Changing a minibinder against a polyketide cyclase/dehydrase

The target, a polyketide cyclase/dehydrase or possibly one domain of it: MNTVTVSRTVDASPETVRDAMRDIEPFVRSAGFDAVAVDGETVRVANDVDPASVELTLELVEDPDADLAYEQREGIFESMRTEYAVTSTADGSEVTAATTFALDVALVGDLLDATVIERQRRAELSAQFDWLEGRCESDGRGEGST

The starting binder, 63 residues long: KKLSKSERKKIERIRDFIRELREAIKKLEKKIKKKGGSEKIKKIAFYLKAALFIHVKKLEALL

Co-folded model of the target and the binder:
Amino acid sequence: MNTVTVSRTVDASPETVRDAMRDIEPFVRSAGFDAVAVDGETVRVANDVDPASVELTLELVEDPDADLAYEQREGIFESMRTEYAVTSTADGSEVTAATTFALDVALVGDLLDATVIERQRRAELSAQFDWLEGRCESDGRGEGST
Amino acid sequence: KKLSKSERKKIERIRDFIRELREAIKKLEKKIKKKGGSEKIKKIAFYLKAALFIHVKKLEALL
Repeated sequence: MNTVTVSRTVDASPETVRDAMRDIEPFVRSAGFDAVAVDGETVRVANDVDPASVELTLELVEDPDADLAYEQREGIFESMRTEYAVTSTADGSEVTAATTFALDVALVGDLLDATVIERQRRAELSAQFDWLEGRCESDGRGEGST
Repeated sequence: KKLSKSERKKIERIRDFIRELREAIKKLEKKIKKKGGSEKIKKIAFYLKAALFIHVKKLEALL
């Protein structure tokens, strides 16, 4: 079982950041997926790498200690859960993402170093935070003052 | 084109990860070719190929 944690300061109020994160389709797509479809609590994501595509399924879950959380329903991991939390800072917000996953050791064994997956998961979370910064800061919002 | 010190470090990290991804994909594909692969092994290989494509495009944008 492996855990990756990423944090980022964002020049926007916590409420603004939370609202952007609740726009699930573009937020999840920013991790690097070609397609994202949200249906209730189910998020289907896909990448097309010619000539094939792969589809993964996530389930949104409620967590009193997280502003957004989801788990893998179907995908490459034995298990995976990702949690996001937004806290206030003096100049805006800090967003923290933690993703915890397990790979099937009997299946992958020596073929795949978990650090490769950790580096990719970190890159995906960082890209999501890049999207949050662009979404929240380009709106010109400190939320509403003249 | 002139690259900052920060940009050169970023490029080197991306190139290093591209090497790791190519190596991991090669190992997975070799197993699939020799013994056939479960659907999960094929999905893992495909996930890494998608990641490789993303990082190659990122590198191209920096150069």

The site on the target combines helical residues (L107, V116, I117, R119, Q120, E124), strand residues (N47, V49, A52, V54) and loop residues (G32, I76, L111). The binder meets it with two helices. On helix 1, F17 rests against the target's V116, R119 and Q120, D16 and E20 form salt bridges with that arginine, and K27, L28 and K31 gather around the target's L111. Helix 2 reaches the target's I76 and L107 near its beginning, then passes the strands and the target's Q120 and E124.

All structures and binding outcomes here are computed rather than measured. Each mutant is built on, and compared with, the best design so far, called the reference.

1. Against the target, the D16->Q + I41->F + A51->N mutant is predicted to perform far worse than the reference. In the reference, D16 pairs with the target's R119, I41 touches the target's L107 and A51 sits against the target's Q120. The mutant has no reliable modelled pose, so its contacts cannot be read. Losing a charge or enlarging either of the other side chains could be responsible, but the changes cannot be separated.

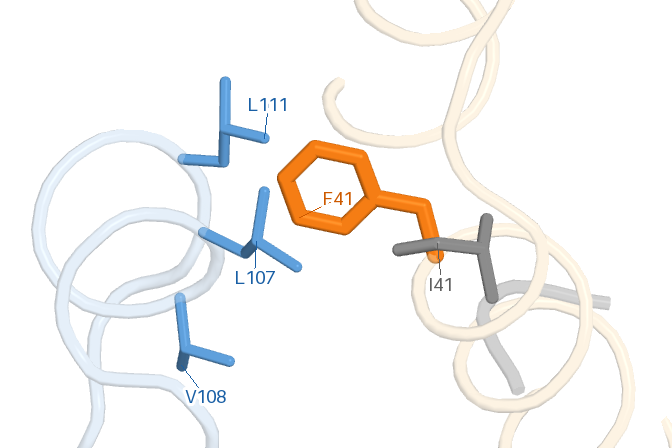
The binder's I41->F change near target L107, V108 and L111, with the old side chain gray, the new one orange and target residues blue. Here and below, any dashes link polar atoms that lie close in one sampled model; the text counts only contacts that most of the models share.

2. The binder bearing Y47->L is predicted to underperform the reference by a wide margin. Y47, in the middle of helix 2, lies against the target's I76, I117, Q120 and E124 and hydrogen-bonds to that glutamate. With leucine, no convincing complex emerges. Leucine is hydrophobic but shorter and has no hydroxyl, which suggests that greasiness alone is not enough here.

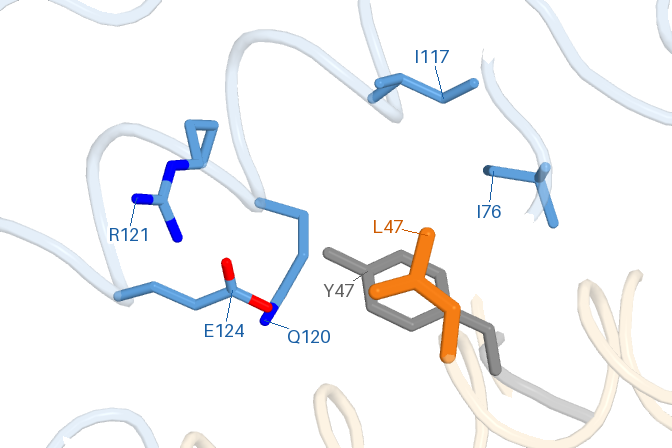
The binder's Y47->L change among target I76, I117, Q120, R121 and E124.

3. For K49->D, the computed standing is about level with the reference. K49 on helix 2 leans on the target's V49, whereas the shorter aspartate only grazes it. Since even a reversal of charge makes little difference, this contact probably contributes little.

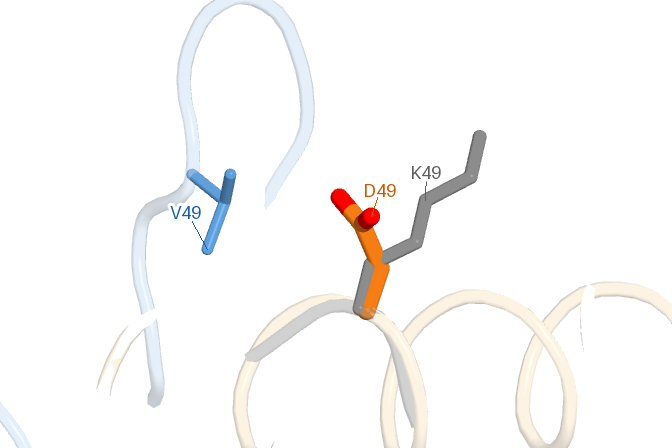
The binder's K49->D change beside target V49.

4. When introduced into this binder, A24->W is predicted to impair binding. A24 on helix 1 hardly reaches the target's L112, while tryptophan contacts the target's L111, L112, D113 and V116. On helix 2, however, K40 loses its contact with the target's I76 and its hydrogen bond to the backbone of target F77, and K43 loses its salt bridge to the target's E74. The large ring may shift the whole binder, so that a local gain costs more elsewhere.

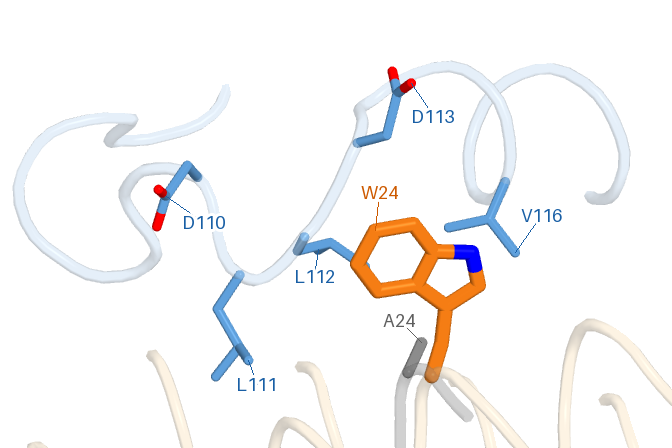
The binder's A24->W change with target D110, L111, L112, D113 and V116.

5. Against the target, the S38->I + K43->V + A50->E mutant is predicted to perform on par with the reference. I38, in the binder's loop, packs against the target's L107, which serine only brushed. V43 gives up the salt bridge to the target's E74, and E50 keeps alanine's contact with the target's N47 but brings its negative charge near the target's D34. Gains and losses may cancel, or each may simply be small.

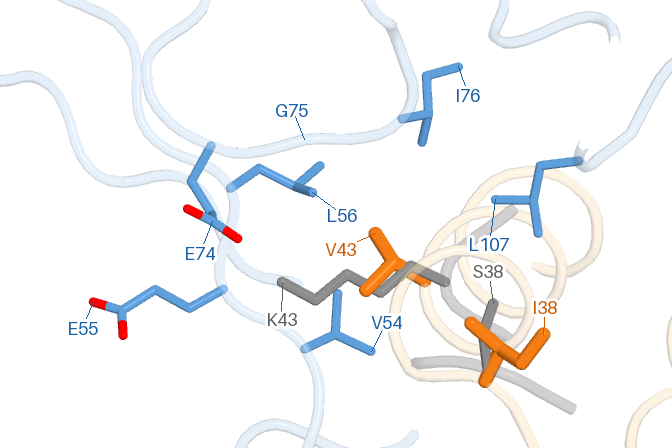
The binder's K43->V and S38->I changes near target E74, G75, I76 and L107.

6. The binder bearing R13->E + F17->N + K43->E is predicted to fall far below the reference. Position 13 loses its faint contact with the target's R119, and E43 cannot pair with the target's E74 as lysine did. N17 only skims the target's R119, where phenylalanine covered the target's V116, R119 and Q120. That missing ring is a plausible cause, although this mutant does not isolate it.

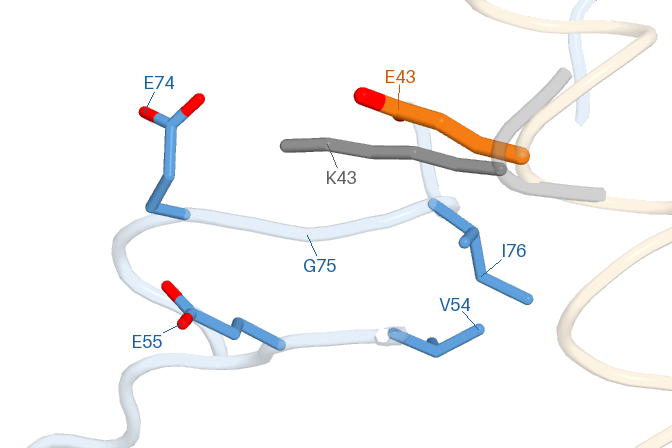
The binder's K43->E change near target V54, E74, G75 and I76.

7. For Y47->N, the computed standing is far behind the reference. As with leucine, no dependable pose is found. Asparagine can form hydrogen bonds, but it is probably too short to reach the target's E124 while covering the target's I76 and I117. The two mutants together suggest that this position needs tyrosine's combination of a long aromatic body and a polar tip.

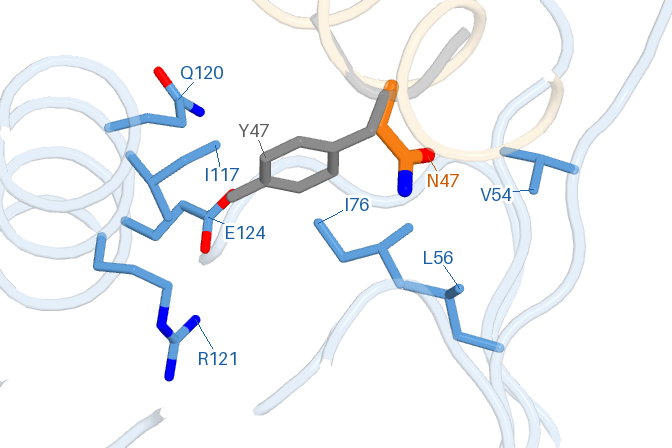
The binder's Y47->N change, laid onto the reference's pose, among target I76, I117, Q120 and E124.

8. When introduced into this binder, A51->Q is predicted to weaken binding severely. Glutamine keeps alanine's contact with the target's Q120 and adds a hydrogen bond to it. Yet the binder's K40 loses its bond to the backbone of target F77, and its K43 separates from the target's E74. Helix 2 seems to need a small residue here to sit close, a reading that also fits the asparagine in mutant 1.

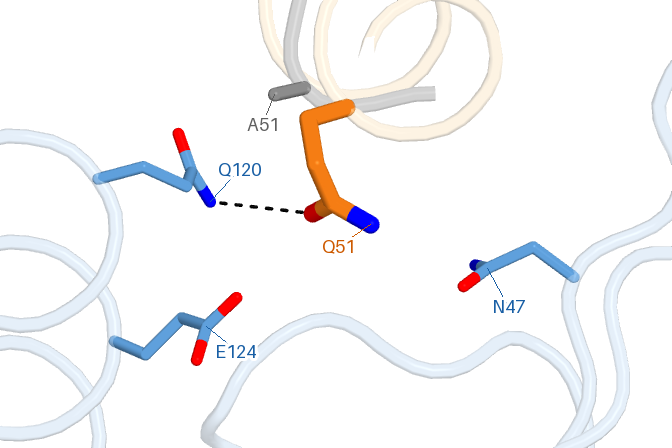
The binder's A51->Q change with target N47, Q120 and E124.

9. Against the target, the F17->D mutant is predicted to perform far worse than the reference. Aspartate makes a salt bridge with the target's R119, but the ring's packing against the target's V116, R119 and Q120 is gone. The binder's A24 now touches target V116, evidently without making up the loss. This single change suggests that covering the target helix matters more than pairing with its charge.

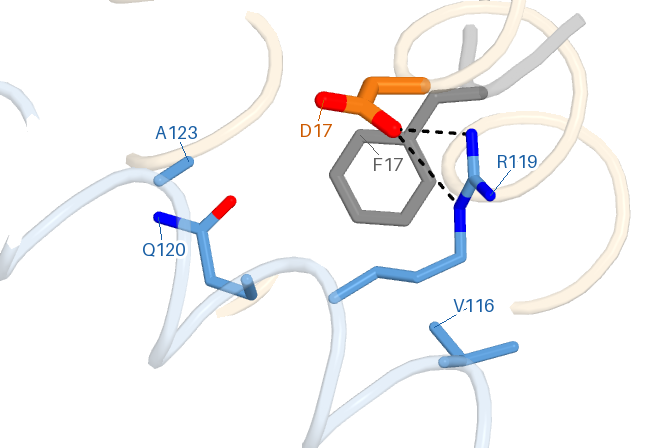
The binder's F17->D change facing target V116, R119, Q120 and A123.

10. The binder bearing L48->I + I54->L + H55->M is predicted to trail the reference by a long way. In the reference, L48 lightly touches the target's L112, V116 and I117, I54 lies on the target's G32, and H55 hydrogen-bonds to the target's Q120. The mutant cannot be placed with confidence. Methionine would give up that hydrogen bond, and the other changes alter side-chain branching, but none can be singled out.

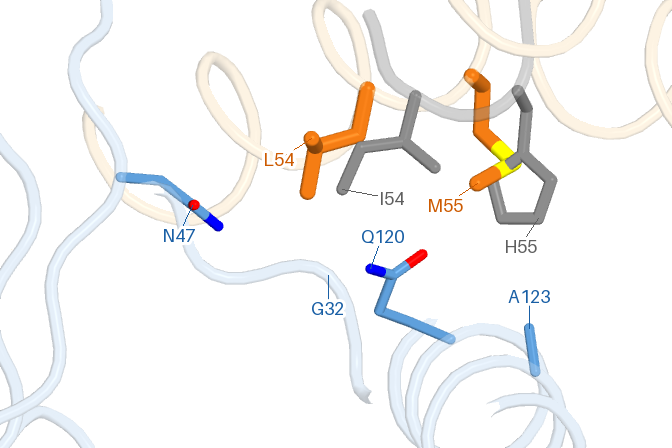
The binder's I54->L and H55->M changes near target G32, N47, Q120 and A123.

11. For E20->K, the computed standing roughly matches the reference. The salt bridge from helix 1 to the target's R119 disappears, and lysine makes only glancing contact with the target's V116 and R119. The bridge therefore looks dispensable, perhaps because water competes for these charges and the binder's D16 can still pair with the arginine.

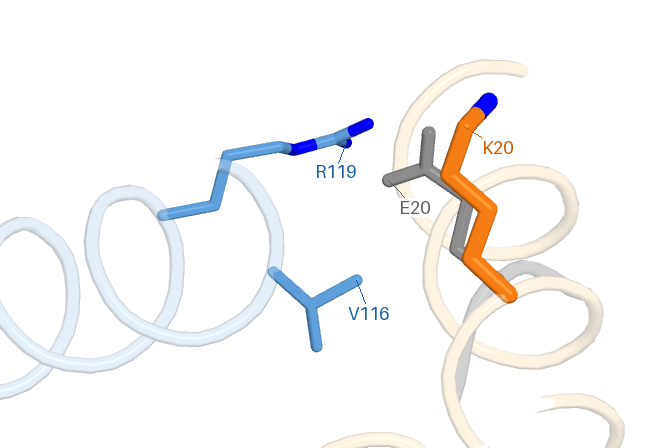
The binder's E20->K change beside target V116 and R119.

12. When introduced into this binder, Y47->W + K49->I + A50->Y is predicted to impair binding greatly. W47 still contacts the target's I76, I117 and Q120 and reaches the target's F77, but it loses both the packing and the hydrogen bond with target E124. I49 makes no lasting contact, while Y50 adds hydrogen bonds to the target's N47 and G32 backbone. The loss at target E124 fits the other changes to Y47, though crowding by Y50 could also contribute.

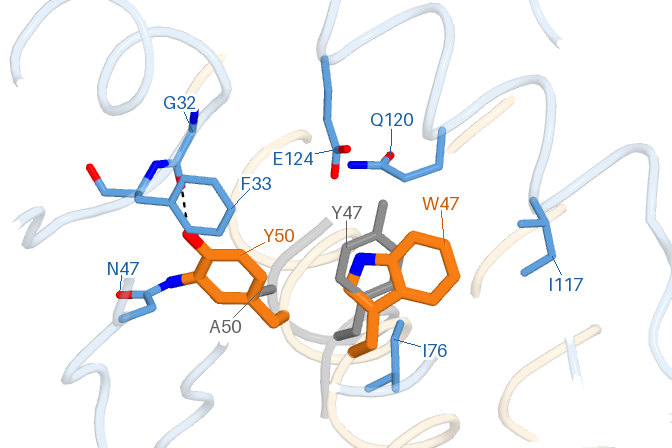
The binder's Y47->W and A50->Y changes with target G32, N47, I76, I117, Q120 and E124.

13. Against the target, the F17->I mutant is predicted to do much worse than the reference. Isoleucine is hydrophobic, yet it only brushes the target's Q120 and A123. The binder's E20 and L21 pick up packing on the target helix, while its K40 and K43 lose their bonds to the target's F77 backbone and E74. A compact, branched side chain apparently cannot replace the broad face of the ring.

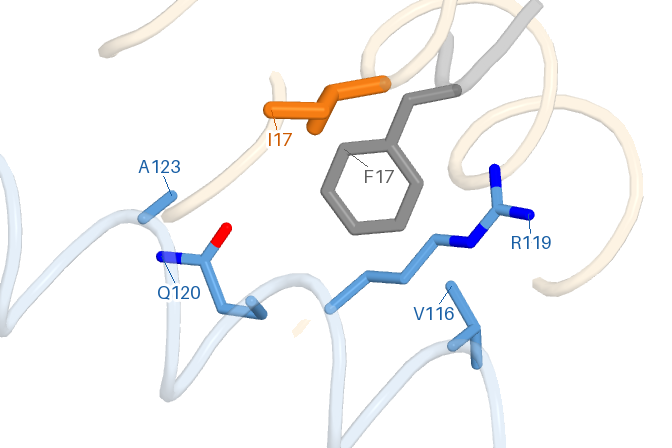
The binder's F17->I change facing target V116, R119, Q120 and A123.

14. The binder bearing K31->H is predicted to outperform the reference. Both lysine and histidine, late in helix 1, pack against the target's L111, so the contacts do not explain the gain. A less flexible, mostly uncharged ring may be a better neighbour for leucine, but that is conjecture. This mutant becomes the reference, and H31 is carried forward.

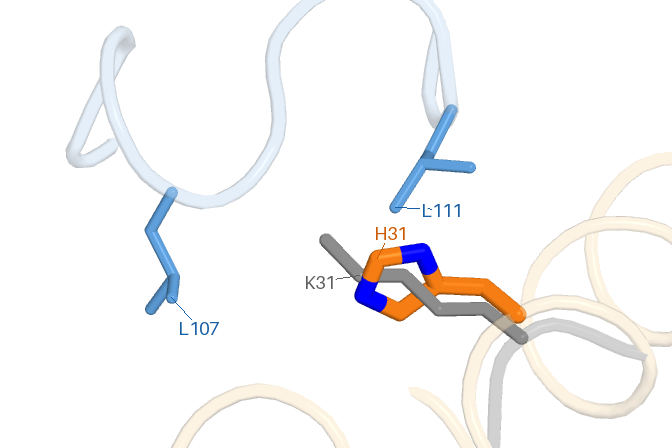
The binder's K31->H change near target L107 and L111.

15. For E20->M, the computed standing is about the same as that of the new reference. Methionine trades the salt bridge with the target's R119 for packing against the target's V116 and R119. With acidic, basic and hydrophobic side chains all faring alike, position 20 appears tolerant. The reference keeps E20.

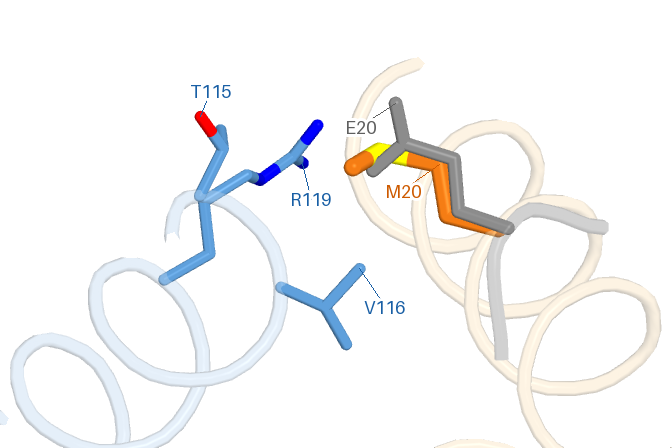
The binder's E20->M change beside target T115, V116 and R119.

16. When introduced into this binder, L21->F is predicted to reduce binding sharply. L21 on helix 1 scarcely touches the target's V116, whereas phenylalanine presses on the target's V116 and Q120. The binder's F17 then loses its own contact with target Q120, and its K49 leaves the target's V49. The new ring seems to compete with F17 for space.

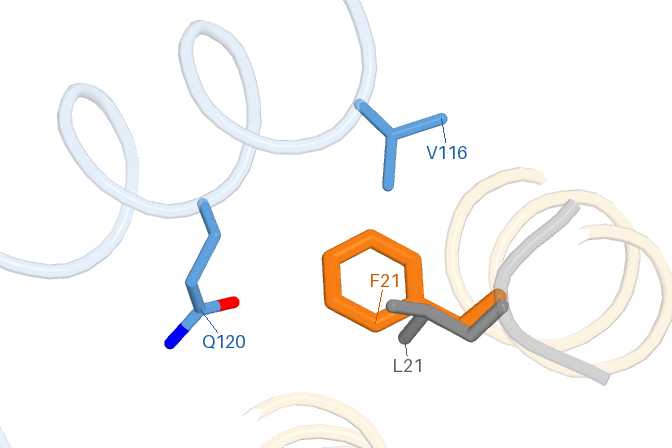
The binder's L21->F change against target V116 and Q120.

17. Against the target, the F17->L + L21->M + L28->F mutant is predicted to perform far worse than the reference. L17 retains only the target's R119, M21 contacts the target's Q120, and F28 extends from the target's L111 to its L112. Meanwhile the binder's Y47 loses its packing on the target's I117 and E124. The result agrees with the earlier losses of the F17 ring, though any of these changes may share the blame.

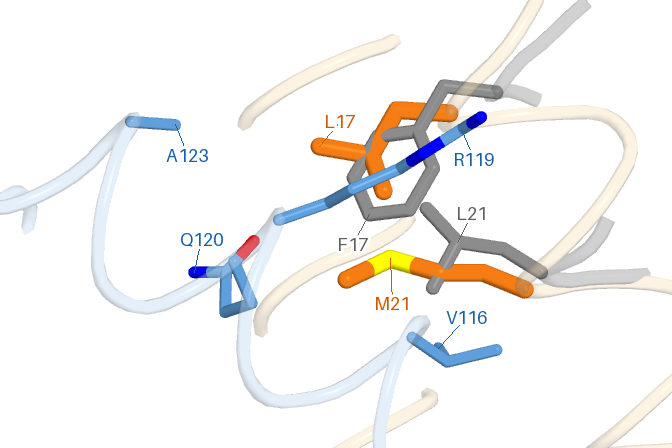
The binder's F17->L and L21->M changes with target V116, R119, Q120 and A123.

18. The binder bearing K40->L + K43->E + F46->V is predicted to outperform the reference. All three changes lie on helix 2. L40 gives up lysine's hydrogen bonds to the backbone of target G75 and F77 but stays against the target's I76 and L107, hydrophobic partners that should suit leucine. E43 drops the salt bridge with the target's E74 and lightly touches the target's V54 and I76. V46 keeps phenylalanine's contacts with the target's V49, A52 and V54 and adds the target's S53, while the binder's I41 moves from target L107 to target L111. The helix may settle more snugly, but no single change can take the credit. All three are carried forward.

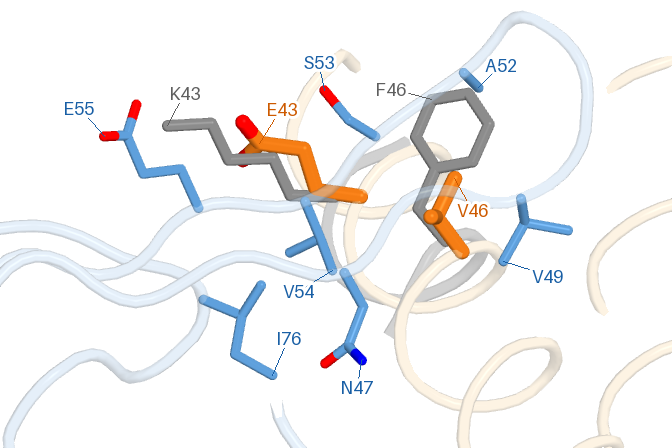
The binder's F46->V and K43->E changes near target V49, A52, S53, V54 and I76.

The best design overall is mutant 18, which differs from the start by K31->H + K40->L + K43->E + F46->V. It has a confidently modelled interface and is predicted to bind far better than the starting binder.

Its sequence: KKLSKSERKKIERIRDFIRELREAIKKLEKHIKKKGGSELIKEIAVYLKAALFIHVKKLEALL

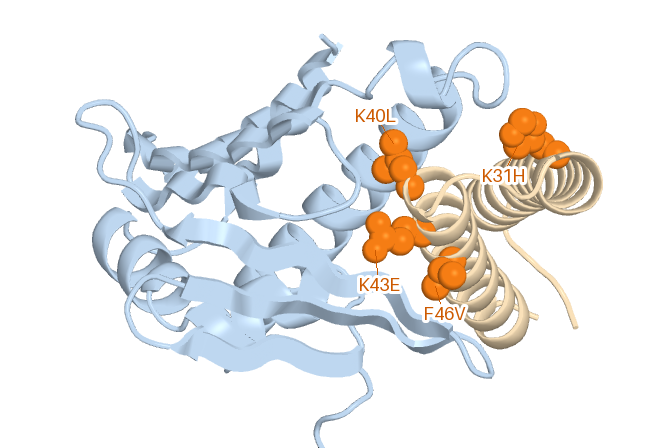
The final complex, with the target pale blue, the binder pale orange and the side chains that differ from the start shown as orange spheres.

For this target, the predictions favor an interface built on two aromatic binder residues. F17 spreads across the target's V116, R119 and Q120, and Y47 spans the target's I76, I117 and Q120 while hydrogen-bonding to the target's E124. Every mutant that replaces either is predicted to fare far worse. Nearby, the predictions favor keeping the binder's L21, A24 and A51, where larger side chains add local contacts but appear to unsettle others.

Around this core, they favor histidine over lysine at binder position 31, against the target's L111. As a set, they also favor L40 against the target's I76 and L107, E43 beside it, and a compact V46 on the target's strands. The binder's L48, I54 and H55 are best left alone, although they are tested only together. Binder positions 20 and 49 tolerate charge reversal, and the salt bridge to the target's E74 is not required. The thing to avoid is buying an extra hydrogen bond, salt bridge or bulky contact at the expense of how the two aromatic rings and their helices sit on the target.